The starting design was an antibody Fv against the [ribosomal protein bS18]-alanine N-acetyltransferase of Neptunicella marina.

Target sequence: MSYANFLSCLSGKYFAFVAYQNEQLVGLYLAHQVLDELTLIEVGVAPEYRGKGYGKALMQHFEQQGVKRGAQQFWLEVRESNHIAIALYQSLDFSEIEIRKNYYPSENGHENAVVMSKFTF

Starting design: VH: QVQLVQSGAEVKKPGASVKVSCRASGYDFTEDAISWVRQAPGQGLEWMGWINPDRGKADYSQKLQGRVTMTTDTSTNTVYMELRTLQSDDTAVYYCARIIGHPYFPGRFFGMDVWGQGTTVTVSS VL: DVVMTQSPLSLPVTLGQPASISCRSSQSLLDKYRRNLLNWFQQGPGQSPRRLIYKASRRFSGVPDRFSGSGSGTDFTLKISRVEAEDVGVYYCMQNFDERFTFGGGTKVEIK

This is the structural model for those sequences.
């Protein structure tokens, strides 16, 4: 799986990569960096490639890029009901740090966000 | 090449006001707050306050609350610091500095990375 | 307000020798995310302050590796492993714990 850097439309604090398999879009991520802290703003796998481990691969690439860029702490937010994503992040040594109440819109209301973090030290 | 360029030296009488400008270039002006810090002759650094250009939110040191006002002009990427009712102990070099921090998540200021050249304000009878 | 206390006030050093500067805060600067929210700055003679260290121990880009920061909570140290002529000036610590910054009184480093 190959990765292409997507820089042209972003401010200097953001970076993004698009992942390809045989010239087909597999997924992407968008990251924000301040000093030694990275935040995963967006990560996604194309529908036809879901459930095949590509989400984990994207996260590993994000972390590798973060380490090359001097990151010592990673951050993300995820819907509390998204148990599959939370389990993936936990398997990559992310820990739940706090809950942000009613952060996400949901069907007929709002849903909490789980704030997760990982240290590289 | 992030730069902060300040207006020139000022000489004022006690009771007057001074307004110092700080023009930013080389980055998205609305992304980062600007802090003001002053230094009296032979003295250390004193934080005065900060302003966030995105929404014009400002916060001031307790010592200067009521005498200082910070404003922005996003059309010229400029921050202004106005200090009123000047006294002789307001004689100092005034610096603007860009604050580094998270804009959203969770909001924290980590420090100041780029400093202006300083503006000398002299308050004398 | 958080009070920042530096020592010594003046530090004469011999070129090539180490230097150590202390900074103490009146309250802990360790946040719930395991960050020590303390900065160090250097101000050379006649110059604007310039960044050195964030989060007590992290060097800004371009800062030589002879500068190191350490400490946690209320007690912090800046070390220069081998002082060079360009290291003269006044060093300030600054807390940024509550978005209302305060500086230490400064430590003047000079060559003897």
């Amino acid at each position: 799986m190959s990765y292409a850097n997507f820089l042209s439309c972003l401010s200097g604090k953001y970076f993004a990569f698009v992942a390809y398999q045989n010239e087909q879009l597999v997924g992407l991520y968008l990251a924000h960096q301040v000093l030694d802290e990275l935040t995963l703003i967006e990560v996604g796998v194309a529908p036809e490639y879901r459930g095949k481990g590509y989400g984990k691969a994207l996260m590993q690439h994000f972390e590798q890029q973060g380490v090359k860029r001097g990151a010592q702490q990673f951050w993300l937010e995820v819907r509390e009901s998204n148990h599959i994503a939370i389990a993936l992040y936990q398997s990559l040594d992310f820990s739940e740090i706090e809950i942000r109440k009613n952060y996400y819109p949901s069907e007929n209301g709002h849903e909490n966000a789980v704030v997760m973090s990982k240290f590289t030290f | 090449q992030v730069q902060l360029v300040q207006s020139g030296a000022e000489v004022k009488k006690p009771g007057a006001s001074v307004k110092v400008s700080c023009r930013a270039s080389g980055y998205d002006f609305t992304e980062d707050a600007i802090s003001w810090v002053r230094q009296a002759p032979g003295q250390g650094l004193e934080w005065m306050g900060w302003i966030n250009p995105d929404r014009g939110k400002a916060d001031y040191s307790q010592k200067l609350q009521g005498r200082v006002t910070m404003t922005t002009d996003t059309s010229t990427n400029t921050v202004y610091m106005e200090l009123r009712t000047l006294q002789s102990d307001d004689t100092a070099v005034y610096y603007c500095a860009r604050i580094i921090g998270h804009p959203y998540f969770p909001g924290r200021f980590f420090g100041m990375d780029v400093w202006g050249q300083g503006t000398t304000v002299t308050v004398s009878s | 307000d958080v009070v920042m206390t530096q020592s010594p006030l003046s530090l004469p050093v011999t070129l090539g020798q180490p230097a150590s500067i202390s900074c103490r805060s009146s309250q802990s600067l360790l946040d719930k995310y395991r960050r020590n929210l303390l900065n160090w700055f250097q101000q050379g003679p006649g110059q604007s302050p310039r960044r050195l260290i964030y989060k007590a121990s992290r060097r800004f880009s371009g800062v030589p590796d002879r500068f190191s920061g350490s400490g946690s909570g209320t007690d912090f140290t800046l070390k220069i492993s081998r002082v060079e002529a360009e290291d003269v000036g006044v060093y300030y610590c600054m807390q940024n714990f509550d978005e209302r910054f305060t500086f230490g009184g400064g430590t003047k480093v000079e060559i003897k």

All structures and changes in binding described here were computed, not measured. Numbering is sequential along each chain, and antibody residues are marked VH or VL.

CDR-H3 lay across the target's strands, reaching H32, V34, E37, W75 and V115. VL CDR-L2 and the adjoining framework covered the target's L35–D36 loop, while CDR-L1 met W75, I97, E98 and F119. At the edge, CDR-H1 touched target S11 and K13. This design was the first baseline.

Trial 1 combined VH G101S with VL R34N and Y54G. The VH glycine had grazed target V34, the VL arginine had rested on F119, and the tyrosine had covered L35 and D36, hydrogen-bonding to the D36 backbone. The variant ranked much worse. VL N34 found no steady partner and VL G54 only brushed target L35, so lost surface contact probably contributed.

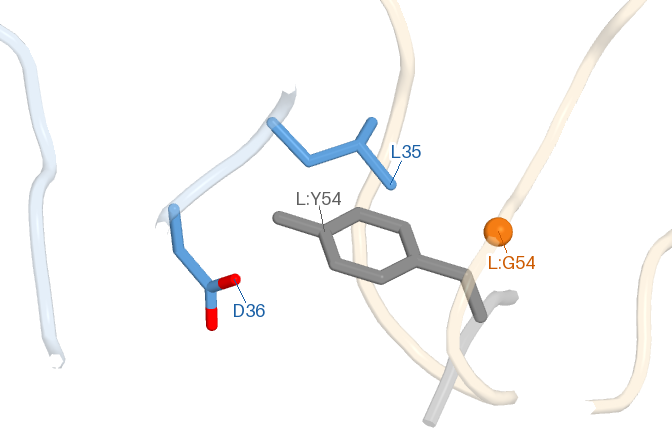
VL Y54G beside target L35 and D36, with the old side chain gray, the new one orange and target residues blue. Only one of the repeated predictions is pictured each time, with dashes for its possible hydrogen bonds; the description keeps to bonds found in a majority of the models.

Trial 2 made VH F105N, at the contact with target W75 and V115, and VL Y54V and F60Y, both beside target L35. It was predicted to bind worse. VH N105 hydrogen-bonded to target R100 but left its hydrophobic partners, and VL V54 lost target D36. One polar bond apparently could not repay those losses.

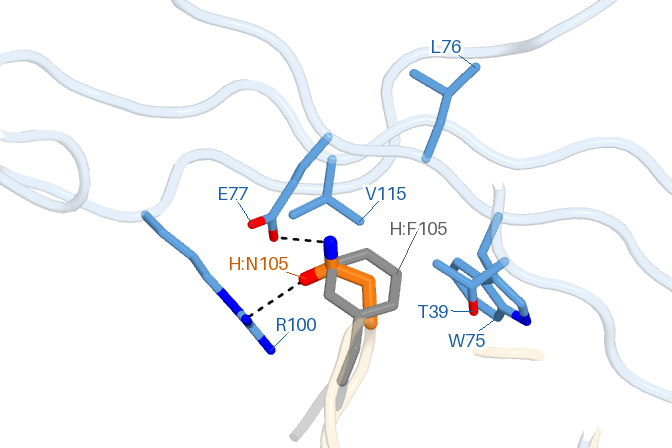
VH F105N with target W75, R100 and V115.

Trial 3 introduced VH H102N and P103V, where the old residues lay against target E37 and H32 respectively, and VL N96L, which had no steady contact. The calculation favored it, and it became the baseline. VH N102 settled on target V34, while the other two held no steady contacts. VL Y33 gained a backbone hydrogen bond to target Q73, and VL R34 reached F121. Removing the proline may have let the loop reseat.

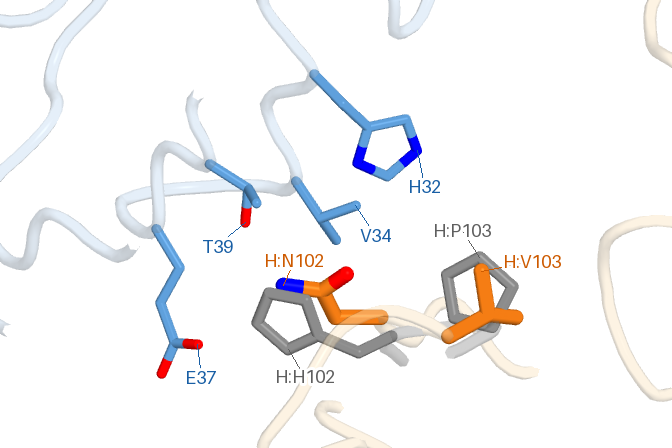
VH H102N and P103V with target H32, V34 and E37.

Trial 4 tested VH I100L and F110L, both on target V34 and L35, with the phenylalanine also on E37, plus the noncontacting VL F101L. The ranking was essentially unchanged, and the baseline stayed. Both VH leucines kept target L35, suggesting that this patch needs hydrophobic cover but not necessarily a ring.

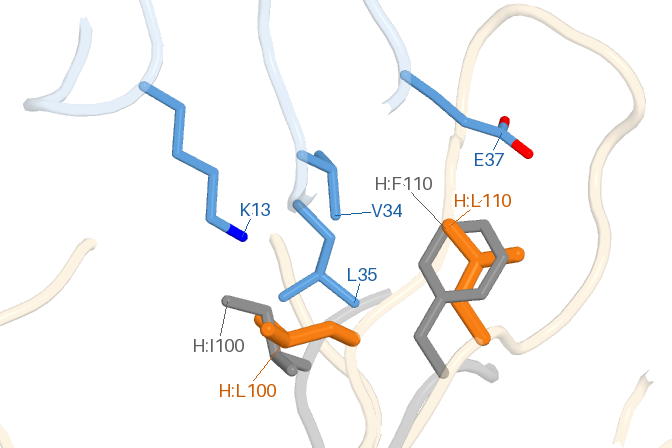
VH F110L and I100L with target V34, L35 and E37.

Trial 5 combined VH Y104L and F105D with VL Y54M and K55A. The VH pair had spanned target Y14, H32, T39, I41, W75, E98, R100 and V115. The VL pair had held the L35–E37 stretch, with the lysine bridging both acids. The result was far inferior by the score. No reliable pose emerged, so contacts cannot explain it.

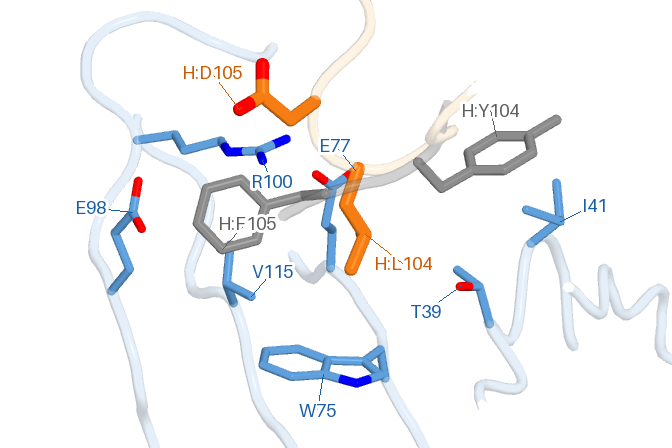
VH Y104L and F105D with target T39, I41, W75 and E98.

Trial 6 made VH G101W and P106M with VL R34E and Y54M. The old residues had respectively grazed target K13 and V34, touched W75, lain on F119 and F121, and held L35 and D36. These substitutions were predicted to diminish binding. VH W101 gained a backbone hydrogen bond to target K13, but VH M106 and VL E34 disengaged. VL M54 kept its packing without the hydrogen bond, and the losses likely outweighed the gain.

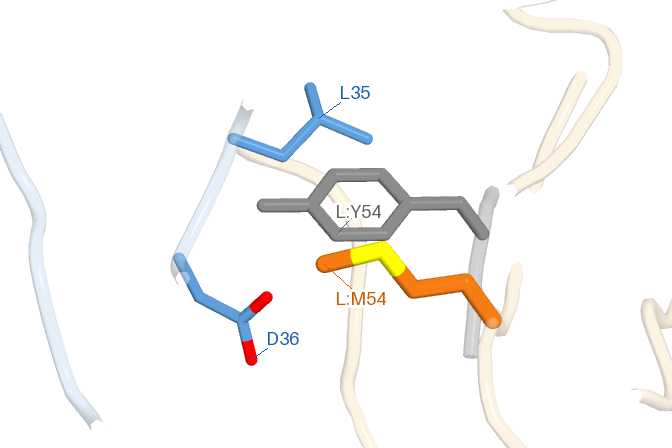
VL Y54M with target L35 and D36.

In trial 7, VH I100Y and F105Q altered contacts with target V34 and L35 and with the W75 patch. VL K32L and Y54F altered a salt bridge to target E98 and the contact with L35 and D36. The calculation strongly disfavored the set. VH Y100 added target K13, but VH Q105 kept only W75, and the salt bridge and D36 hydrogen bond vanished, plausibly compounding the damage.

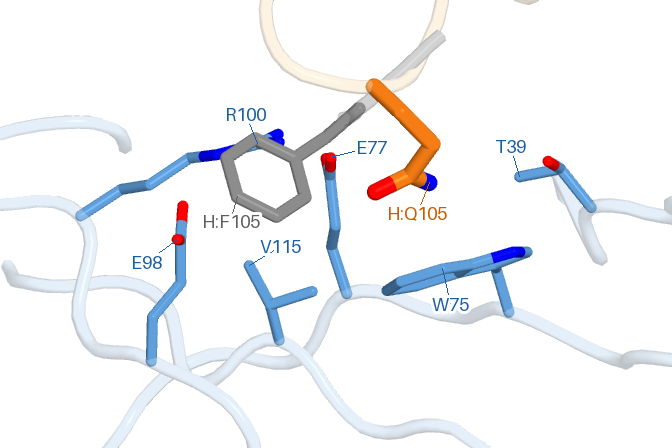
VH F105Q with target W75, E98, R100 and V115.

Trial 8 made VH D32S and VL R35P, at salt bridges to target K13 and E37, and VL F60I, at target L35. It ranked far worse. VL P35 touched target F119, and the other two lost steady contact. Removing two complementary charges is a likely cause.

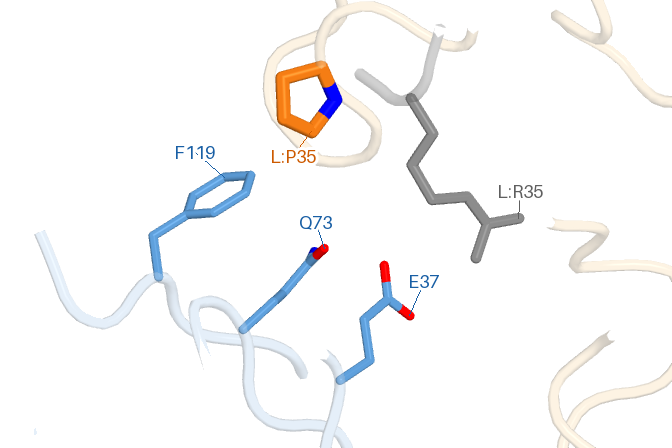
VL R35P with target E37, Q73 and F119.

Trial 9 joined VH F110K, on target V34, L35 and E37, to VL Y33L and R34W. The tyrosine had lain on target W75 and I97 and hydrogen-bonded to Q73 and E98, and the arginine had covered F119 and F121. Predicted binding was much worse. VH K110 formed a salt bridge with target E37, but VL L33 lost both hydrogen bonds and VL W34 found no partner. Hydrophobic bulk seemed a poor substitute in CDR-L1.

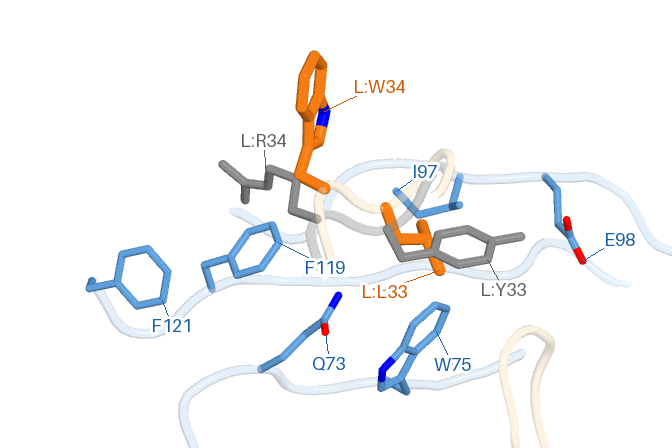
VL Y33L and R34W with target W75, E98, F119 and F121.

Trial 10 tried VH N102G, at target V34, VH Y104R, at the Y14–I41 patch, and VL Y33F, at W75, I97, Q73 and E98. This design was inferior by the score. VH G102 disengaged and VH R104 retained only target I41. VL F33 still packed but made neither hydrogen bond, hinting that the hydroxyl mattered.

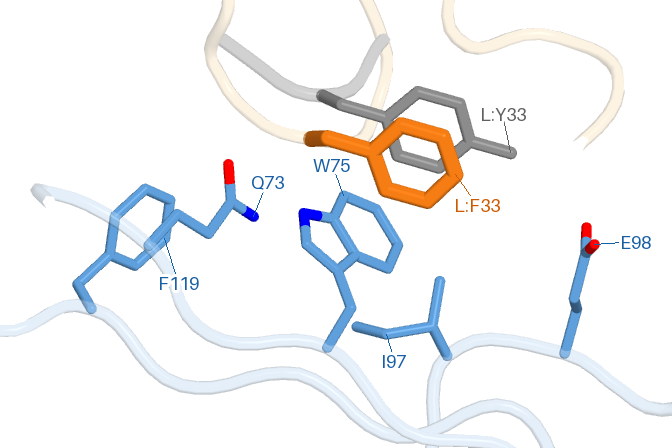
VL Y33F with target Q73, W75, I97 and E98.

Trial 11 made VH Y104S, F105G and P106L, along the stretch covering the target's strands from H32 to W75 and V115, with VL F60I at target L35. It was heavily disfavored. VH L106 reached target W75 and V115, but VH S104 and VL I60 made only glancing contact, and VH G105 offered just a backbone bond to target R100. The small residues probably left too much surface uncovered.

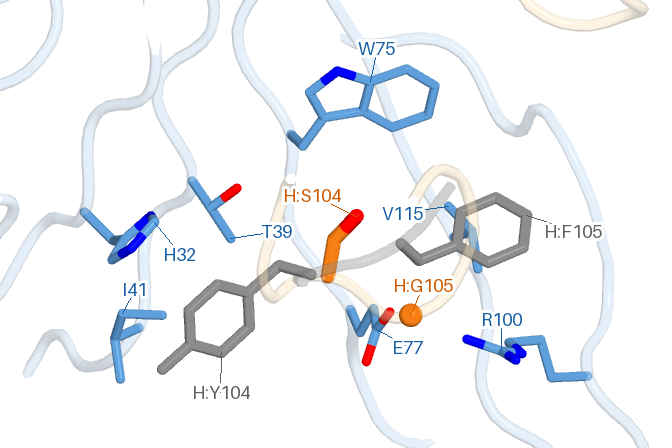
VH F105G and Y104S with target T39, I41, W75 and R100.

Trial 12 made VL Y33L, R34K and R35I in the segment holding target E37, Q73, W75, I97, E98, F119 and F121. The design ranked worse. Only VL L33 stayed in steady contact, on target W75 and I97. Lysine's failure to engage suggests that charge alone did not reproduce the role of VL R34.

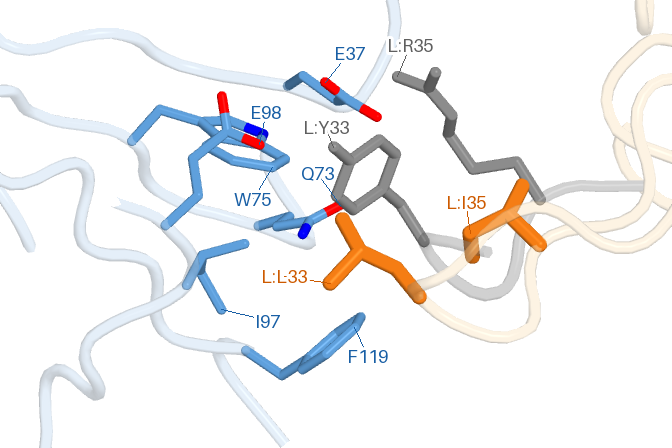
VL Y33L and R35I with target E37, Q73, W75 and E98.

Trial 13 combined VH P106F and VL Y33F, both at target W75, with VL K55H, at the salt bridges to D36 and E37. It was predicted to bind far worse. VH F106 moved to target R100 and V115, and VL F33 again lost its hydrogen bonds. VL H55 kept only a hydrogen bond to target D36, as a mostly neutral histidine probably suits paired acids poorly.

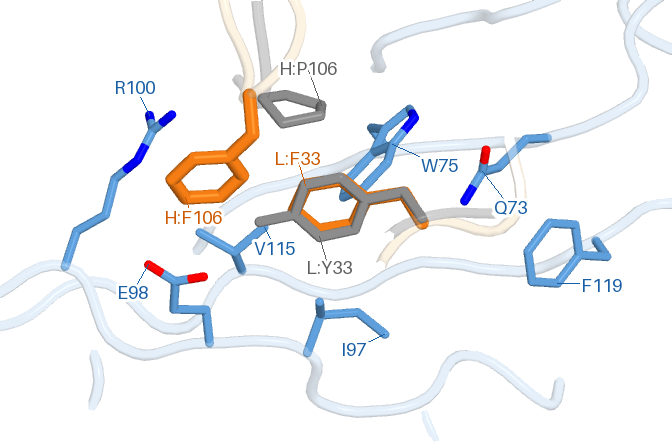
VL Y33F and VH P106F with target W75, E98, R100 and V115.

Trial 14 revisited VH I100L and F110L, on the target's V34–E37 stretch, and added VH G101Y, where glycine had grazed K13 and V34. The combination was superior by the score and became the baseline. The leucines kept target L35 covered, VH Y101 made a backbone hydrogen bond to K13, and VH N102 bonded to E37. Comparison with trial 4 points toward the tyrosine, although that trial also carried VL F101L.

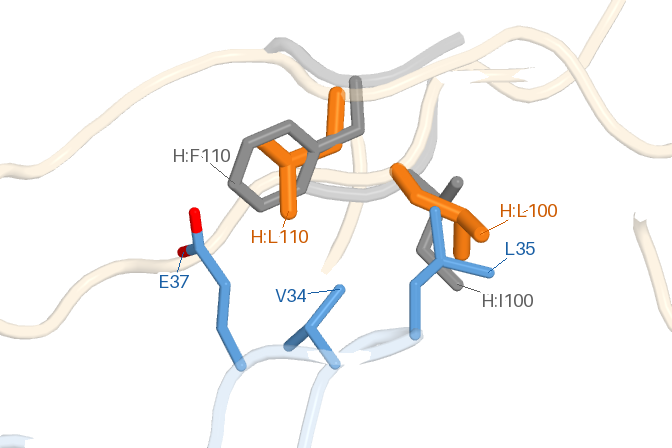
VH F110L and I100L with target V34, L35 and E37.

Trial 15 made VH Y104E and P106T, at the target's Y14–I41 patch and W75, and VL R34A and Y54V, at F119 and the L35–D36 loop. It ranked far below the baseline. VH E104 kept most of the tyrosine's partners, but the other three lost target W75, F119 and D36 respectively. Those scattered losses may account for the drop.

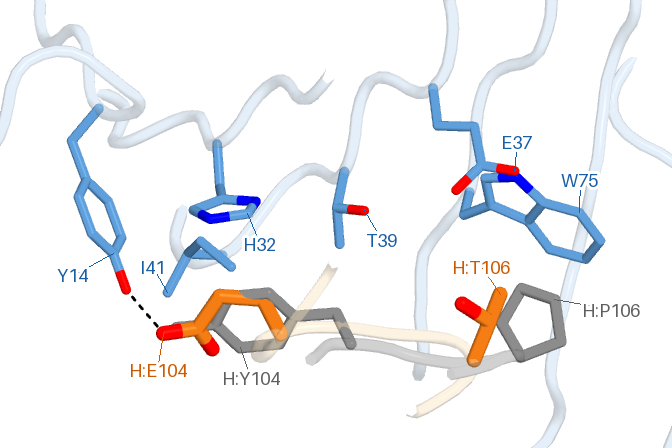
VH Y104E and P106T with target Y14, H32, I41 and W75.

Trial 16 combined VH D28T, Y104L and F105Y with VL F97D. The VH residues had respectively grazed target S11, covered the Y14–I41 patch and covered the W75 patch, while the VL residue had no steady contact. The set was predicted to boost binding and was carried forward. VH L104 shifted onto target T39, W75, L76 and E77, with a backbone hydrogen bond to R100. VH Y105 kept target W75 and hydrogen-bonded to E98. This repacking is the likeliest reason, since the other two positions gained no contacts.

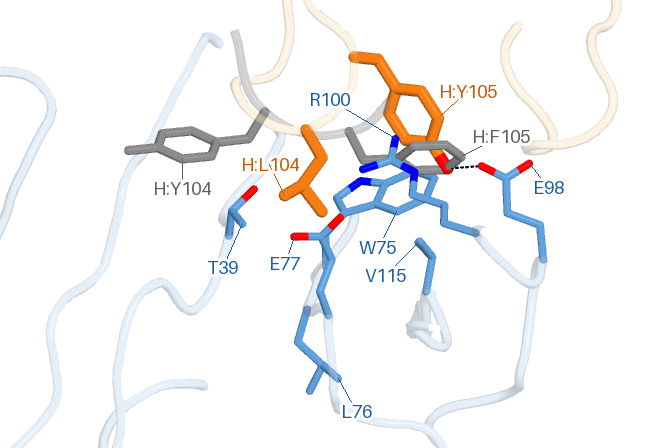
VH Y104L and F105Y with target T39, W75, E77, E98 and R100.

Trial 17 made VH A33F, at a noncontacting position, VL R34G, at target F119 and F121, and VL R58K, at D36 and Q72. The calculation disfavored it. VL K58 preserved the salt bridge and hydrogen bond, and VH F33 found no partner. VL G34 lost its packing and a bond to the target F121 backbone, the more probable cost.

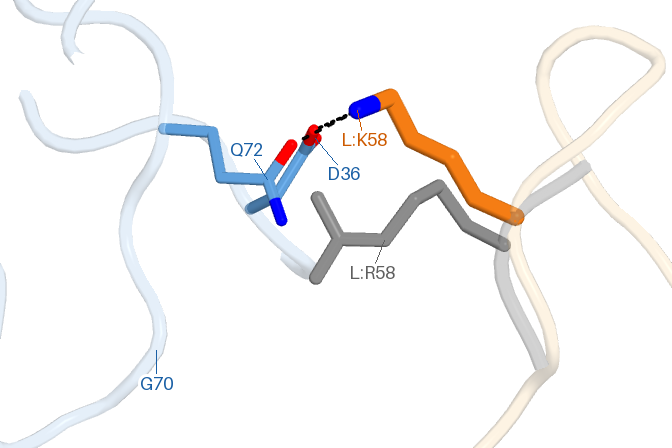
VL R58K with target D36 and Q72.

The best design came from trial 16 and included the substitutions of trials 3 and 14. It ranked far better than the start, with a confidently predicted interface.

Final design: VH: QVQLVQSGAEVKKPGASVKVSCRASGYTFTEDAISWVRQAPGQGLEWMGWINPDRGKADYSQKLQGRVTMTTDTSTNTVYMELRTLQSDDTAVYYCARILYNVLYPGRFLGMDVWGQGTTVTVSS VL: DVVMTQSPLSLPVTLGQPASISCRSSQSLLDKYRRNLLNWFQQGPGQSPRRLIYKASRRFSGVPDRFSGSGSGTDFTLKISRVEAEDVGVYYCMQLDDERFTFGGGTKVEIK

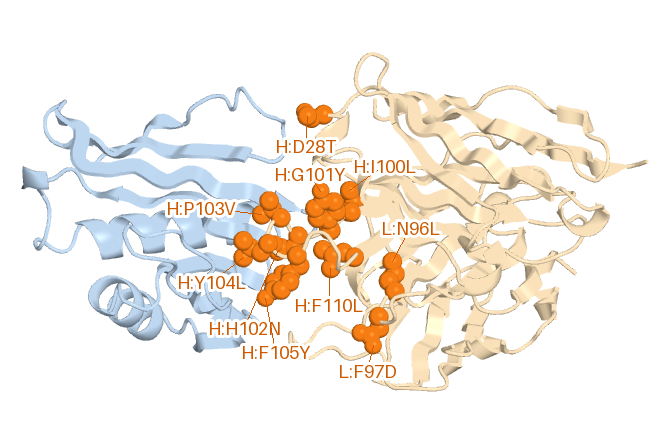
The final complex, with the target pale blue, the binder pale orange and side chains that differ from the start as orange spheres.

Every trial changed several residues, so preferences at single positions are inferences. In CDR-H3, the predictions favor hydrophobic VH L100 and L110 over target L35, alongside VH Y101, and a small polar VH N102 near target E37 and T39. Around target W75, they favor VH L104 paired with an aromatic VH Y105 that can also bond to target E98.

They also favor keeping the original VL contacts. VL Y33 and Y54 combine packing with hydrogen bonds, VL R34 covers target F119 and F121, and VL F60 covers L35. Positive VL K32, R35, K55 and R58 meet target E98, E37 and D36, while VH D32 answers target K13. The calculations argue against neutralizing those charges, replacing either VL tyrosine or VL R34, or putting a small or nonaromatic polar residue at VH 105.